We begin with an 88-residue minibinder that has no reliably predicted way of sitting on its target, the HicA toxin of a Nitratiruptor toxin-antitoxin system. Every structure and binding outcome here is computed, and none is measured in an experiment.

The target sequence: MGLHKLQKKLEKIFSHPIPANLDWRGVENLLKHLGFTVEYTKKNHIKVIDKEGKELLLIVHNHEINSKEEITKLKHFLQEHGITDQIKL

The starting binder: SAEELRRKLAELVARIRRALNAGEEVPNWMFLKLFNLVQAYVAAGGSPEEAIEFLRLLRNNRRFRRDYPENEPRVEEIIRELERAARQ

Structure prediction before any mutation:
């Protein structure tokens, strides 16, 4: 996946208002590019793990993150790592 | 504040160097965070010369050059930008 598509996905995650839905494949590709591990633990359950073992748990239905609450969790996880839409990938 | 950003910058550089020296993986987000933090430090009034010194500690690390050569151009670009800022 090209850096342009990854950059646009990062921008969408941080958009205002917070999106109600995000395509999971694009988010997964972004997270892997950033160096996070992505695990599929059980149906619709995703674990994102940093190198120090910090975890983000997400629910994905029909190939999407389907709620503002889940997208806010993703946004905060990225922010905790110093990653926002201001970063050039 | 510039002082707090300097402390965070020094801590991140030390963290990356420890990982490099231990042969541990440095995930891409840590490099991206470093680059962002350097630029934020200088934008807050921090010393471009001091920021260059932090980046040189990374660049001069043999394991960085061996294992993360894809990051070298970005480090050099930022150093050049900071050298220009230091002359102003």

Each variant is made from, and compared with, the best design so far, which we call the parent sequence.

First, a note on Lys33Gly: predicted binding goes up. The binder now settles into a pose, with Gly33, in its second helix, just grazing the target's Gly82, Ile83 and Ile87. Glycine has no side chain, so it may let the helix approach this target loop more closely. The substitution is carried forward.

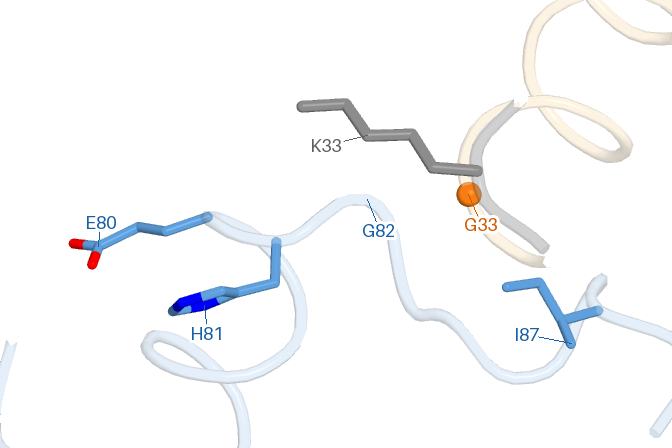
Lys33Gly is shown near target Glu80, His81, Gly82 and Ile87, with the old side chain in gray, the new residue in orange and the target's residues in blue. Here and below, any dashes link polar atoms that lie close in one sampled model; a bond that most other predictions lack is treated as absent in the text.

The Trp29Tyr variant shows much better predicted binding. Also in the second helix, Trp29 makes a backbone-to-backbone hydrogen bond with target Leu34 and rests against Leu34, Phe36, His81 and Ile83. Tyrosine keeps all of that, adds packing against target Gly35 and Asp50, and hydrogen-bonds to the backbone of target Lys51. Its smaller ring seems to suit this largely hydrophobic site while offering a hydroxyl to the polar edge. Tyr29 joins the parent sequence.

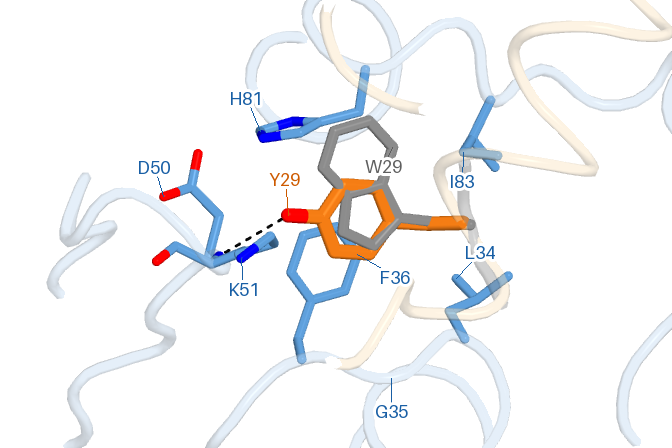
Trp29Tyr is shown among target Leu34, Gly35, Phe36, Asp50, Lys51, His81 and Ile83.

Next we evaluate Tyr29Arg, which badly hurts predicted binding. Where tyrosine had a well-defined seat, the binder now has no dependable pose, so we cannot read its new contacts. A flexible, charged side chain is probably a poor replacement for a ring against the target's Leu34, Phe36 and Ile83. We keep tyrosine.

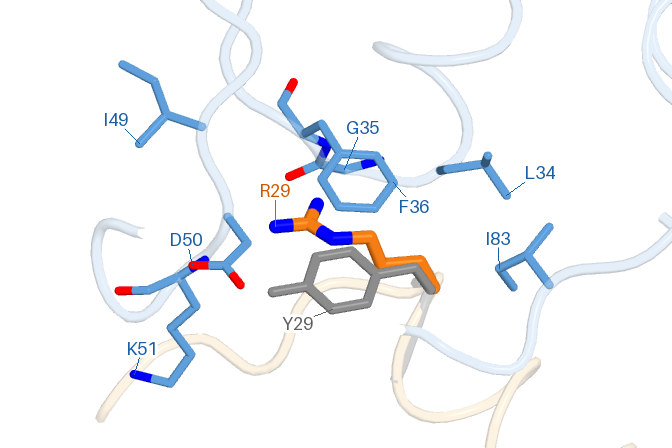
Tyr29Arg is laid onto the earlier design's pose, near target Leu34, Phe36, Asp50, Lys51 and Ile83.

Consider Gly33Lys, which restores the original residue. Relative to the parent sequence, modelled affinity is sharply lowered. Glycine lightly brushes target His81, Gly82 and Ile83, and lysine makes equally faint contact with Glu80, His81 and Gly82. Meanwhile, binder Tyr29 leaves target Gly35, and binder Asn36 loses its hydrogen bond to the backbone of target Gly82. The long side chain appears to nudge the helix out of place, and Gly33 stays.

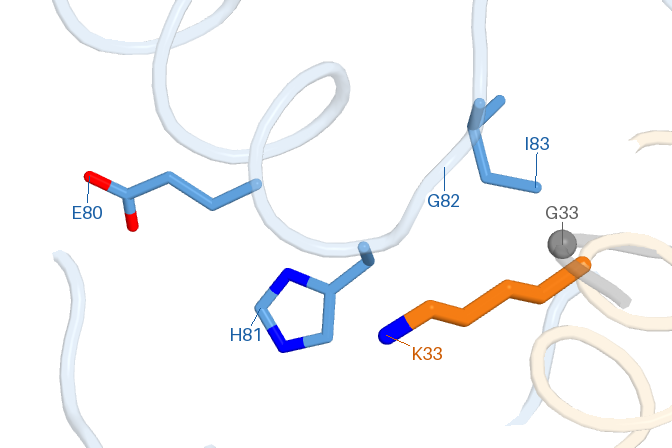
Gly33Lys is shown beside target Glu80, His81, Gly82 and Ile83.

With Gly33Met, predicted binding goes down steeply. Methionine only skims target His81, Gly82 and Ile87. Binder Glu25 gains a backbone hydrogen bond to target Lys51, and binder Leu32 reaches target Leu89. However, binder Glu24 loses its salt bridge with that lysine, and Tyr29 comes away from target Gly35 and Asp50. Since methionine is uncharged, bulk looks like the difficulty here. We stay with glycine.

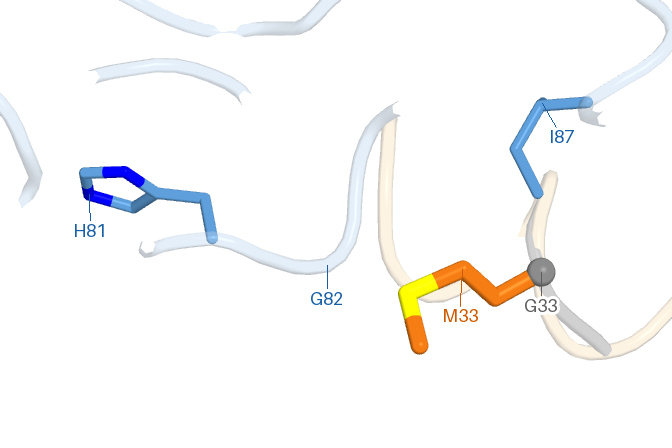
Gly33Met is shown near target His81, Gly82 and Ile87, with the old binder laid onto the new pose.

The Leu32Ile variant shows far poorer computed binding. Leucine, in the second helix, lies against target Ile87. Isoleucine meets target Ile83 instead, and binder Tyr29 loses its own contact with Ile83 and with target Gly35. The two side chains are the same size, so shape is the likely cause: isoleucine branches next to the backbone. Leu32 remains.

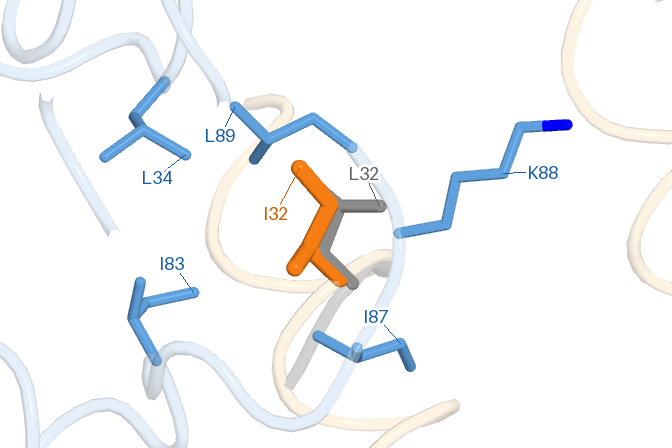
Leu32Ile is shown with target Leu34, Ile83, Ile87, Lys88 and Leu89.

We then evaluate Glu24Asn, which hurts predicted binding. Glu24, in the loop before the second helix, forms a salt bridge with target Lys51. Asparagine, shorter and neutral, hardly reaches that lysine, and the loss of a direct polar contact plausibly explains the drop. Glutamate is retained.

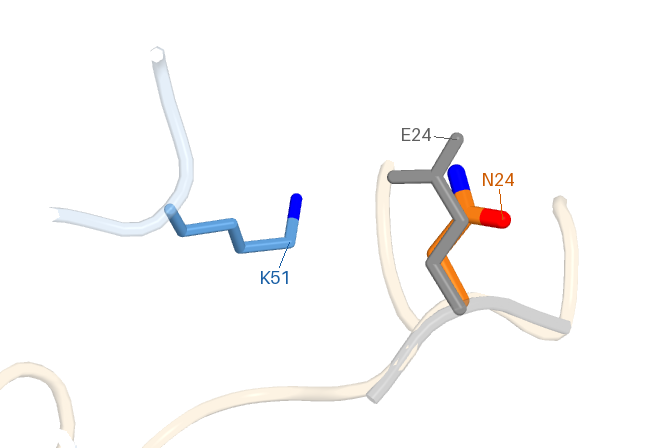
Glu24Asn is shown beside target Lys51.

Consider Arg15Tyr, in the first helix. Expected affinity is lower than for the parent sequence. Arginine forms a salt bridge with target Glu52, whereas tyrosine hydrogen-bonds to it and leans on both Glu52 and Lys51. Binder Met30 also gains packing against that lysine. These additions apparently do not repay the lost charge pairing, so Arg15 stays.

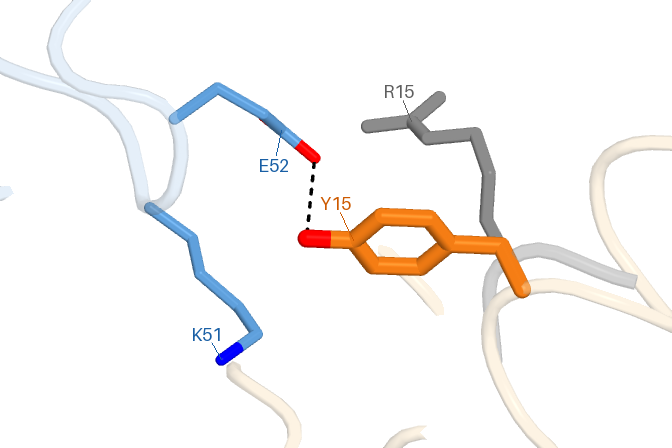
Arg15Tyr is shown with target Lys51 and Glu52.

Now a note on Leu9Ala: predicted binding goes up. Neither residue at this first-helix position makes lasting contact with the target, but binder Leu37 now rests against target Gly82. Alanine favors helices, and its small size may alter how the binder's own helices fit together, though the contacts do not establish the cause. Ala9 is carried forward.

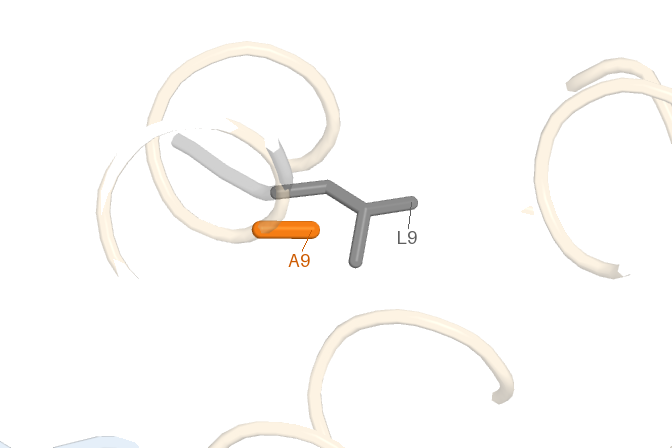
Leu9Ala is shown with no target residue close enough to draw.

The Glu50Ala variant shows essentially unchanged predicted binding. This position is in the binder's third helix, where neither glutamate nor alanine consistently touches the target, so the charge seems to matter little. The parent sequence keeps Glu50.

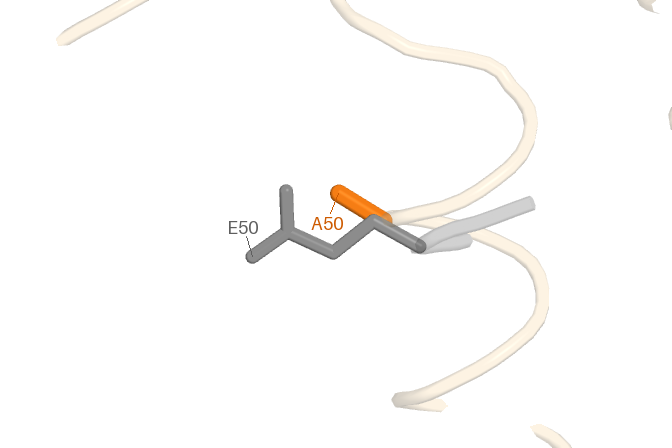
Glu50Ala is shown with no target residue near enough to appear.

We evaluate Leu37Phe, which helps modelled binding. Leucine, in the second helix, packs against target Gly82, and phenylalanine extends that contact to target His81. A broad, flat ring probably covers the exposed glycine backbone and the neighboring histidine more fully. Phe37 enters the parent sequence.

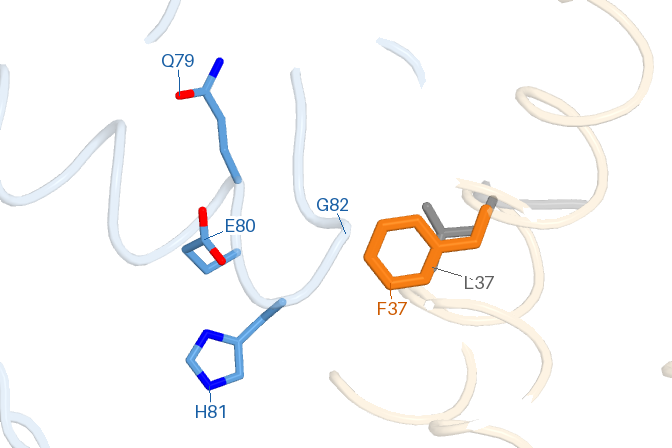
Leu37Phe is shown near target Gln79, Glu80, His81 and Gly82.

Consider Leu32Val. Predicted affinity is greatly lowered. Valine still contacts target Ile87, but binder Tyr29 loses target Ile83, and binder Asn36 gives up its hydrogen bond to target Thr84 while gaining packing against Gly82. Like isoleucine, valine branches at the beta carbon and suits helices less well than leucine. Both cost Tyr29 the same contact, suggesting that leucine helps position its neighbors. We keep it.

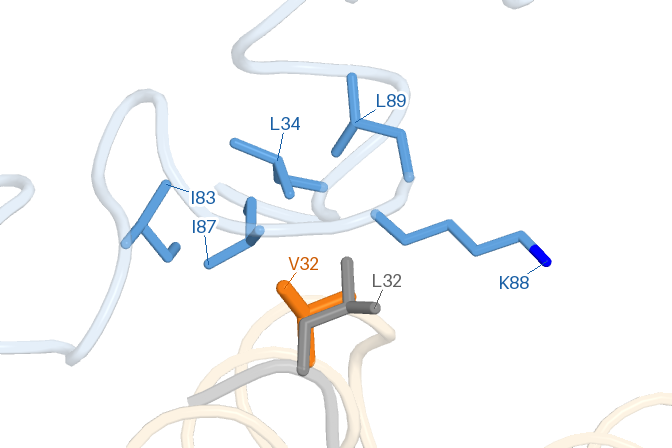
Leu32Val is shown with target Leu34, Ile83, Ile87, Lys88 and Leu89.

With Tyr29Arg, now in a parent sequence carrying Ala9 and Phe37, predicted binding goes down sharply. This time there is a pose to inspect. Arginine keeps the backbone hydrogen bond to target Leu34 and lies against Leu34, Phe36 and Asp50, but lacks tyrosine's contacts with Gly35, His81, Ile83 and the Lys51 backbone. Binder Pro27 also leaves target Gly35, and binder Asn28 loses its backbone hydrogen bond and packing with target Leu34. Tyrosine appears to anchor this whole stretch, and it stays.

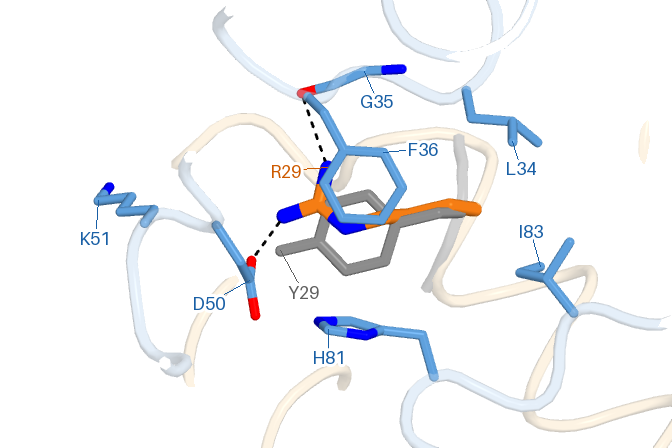
Tyr29Arg is shown among target Leu34, Gly35, Phe36, Asp50, Lys51, His81 and Ile83.

The Gly33Asn variant shows much poorer predicted binding. Asparagine does more locally than glycine, hydrogen-bonding to the backbone of target His81 and pressing against Gly82. Binder Asn28 and Arg74 also gain hydrogen bonds to the target backbone, at His33 and Lys88 respectively. Yet Tyr29 loses target Gly35, Asp50 and its bond to the Lys51 backbone. As with lysine and methionine, a side chain here seems to unseat the tyrosine. Glycine remains.

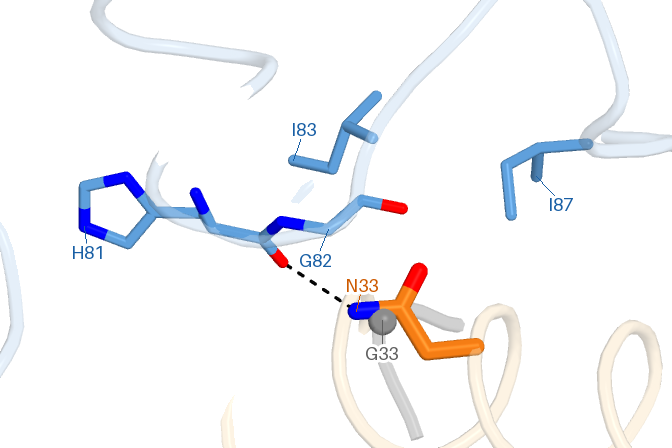
Gly33Asn is shown beside target His81, Gly82, Ile83 and Ile87.

We evaluate Glu24Gln, which neither helps nor hurts computed binding appreciably. The salt bridge to target Lys51 becomes a hydrogen bond. Glutamine has glutamate's length and asparagine's amide, so reaching the lysine seems more important than carrying a charge. With no clear gain, Glu24 stays.

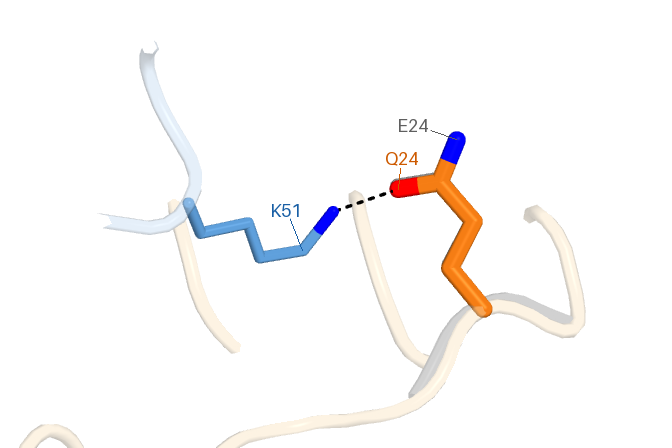
Glu24Gln is shown beside target Lys51.

Consider Met30Ile, in the second helix. Modelled affinity falls far below that of the parent sequence. Methionine only grazes target Lys51, and isoleucine has no persistent target contact. Binder Asn28 gains a hydrogen bond to the backbone of target His33, but binder Glu24 loses its salt bridge to target Lys51, and Asn36 its hydrogen bond to target Thr84. Replacing methionine may subtly shift the helix, and we do not adopt the substitution.

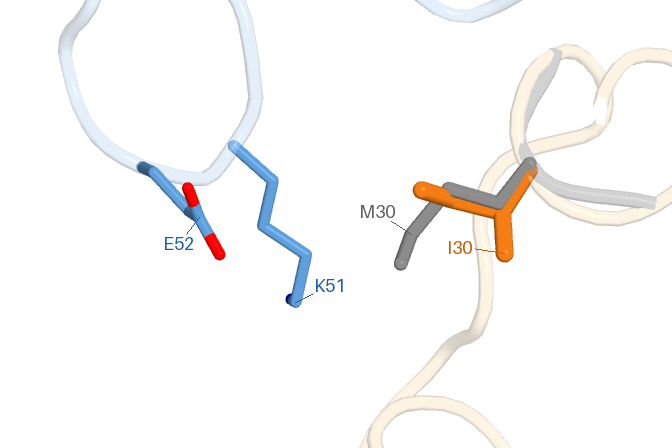
Met30Ile is shown near target Lys51 and Glu52.

A note on Met30Phe: predicted binding goes down. The ring packs against target Lys51, which methionine merely brushes. Binder Leu32 and Tyr68 pick up target Leu89 and Leu3 respectively, and Asn28 again bonds to the backbone of target His33. As with isoleucine, though, binder Asn36 loses its bond to target Thr84. That shared loss may contribute to both results, with the surviving Glu24 salt bridge perhaps softening this one. Met30 is retained.

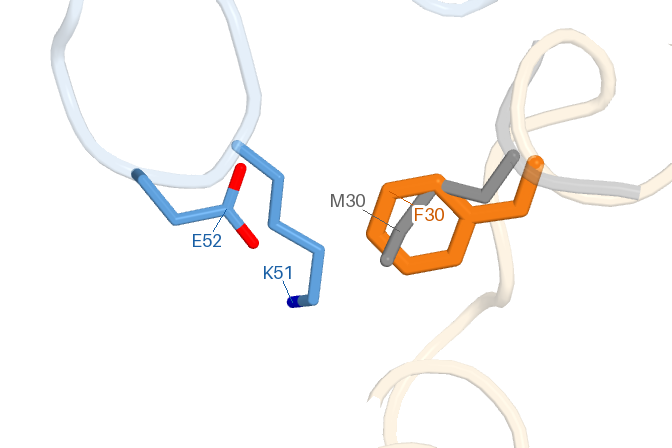
Met30Phe is shown near target Lys51 and Glu52.

The best design overall is therefore Leu9Ala/Trp29Tyr/Lys33Gly/Leu37Phe. It is predicted to bind far better than the starting design, and its interface is modelled with confidence.

Its sequence: SAEELRRKAAELVARIRRALNAGEEVPNYMFLGLFNFVQAYVAAGGSPEEAIEFLRLLRNNRRFRRDYPENEPRVEEIIRELERAARQ

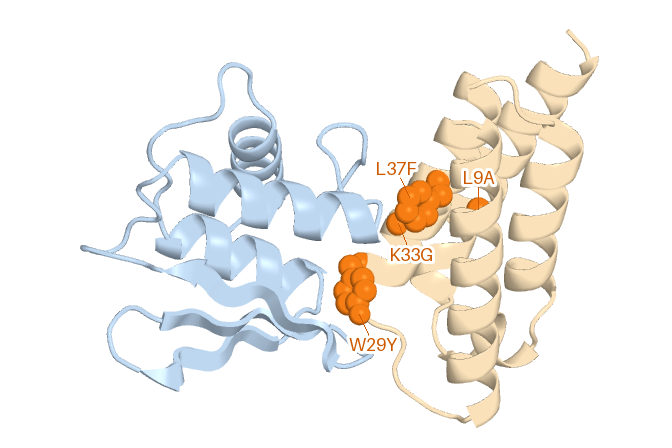
The whole final complex shows the target in pale blue and the binder in pale orange, with side chains that differ from the start as orange spheres.

So what does this target want from a binder? The predictions favor a helix lying close against a surface made largely of target loops. Its centerpiece is Tyr29, with the ring among the target's Leu34, Phe36, His81 and Ile83 and the hydroxyl reaching the Lys51 backbone. The backbones of binder Asn28 and Tyr29 bond to that of target Leu34, while binder Pro27 rests on target Gly35 and Lys51. Along the helix, the favored residues are leucine at 32 against target Ile87, glycine at 33 to leave room, and phenylalanine at 37 over target His81 and Gly82. Binder Asn36 adds hydrogen bonds to target Thr84 and the Gly82 backbone.

At the polar edge, the predictions favor arginine at 15 opposite target Glu52, and glutamate or glutamine at 24, long enough to reach target Lys51. Away from the interface, they prefer alanine to leucine at 9. They argue against arginine at 29, beta-branched residues at 32, added bulk at 33, and isoleucine or phenylalanine in place of Met30. Above all, they disfavor new contacts that come at the cost of Tyr29's fit.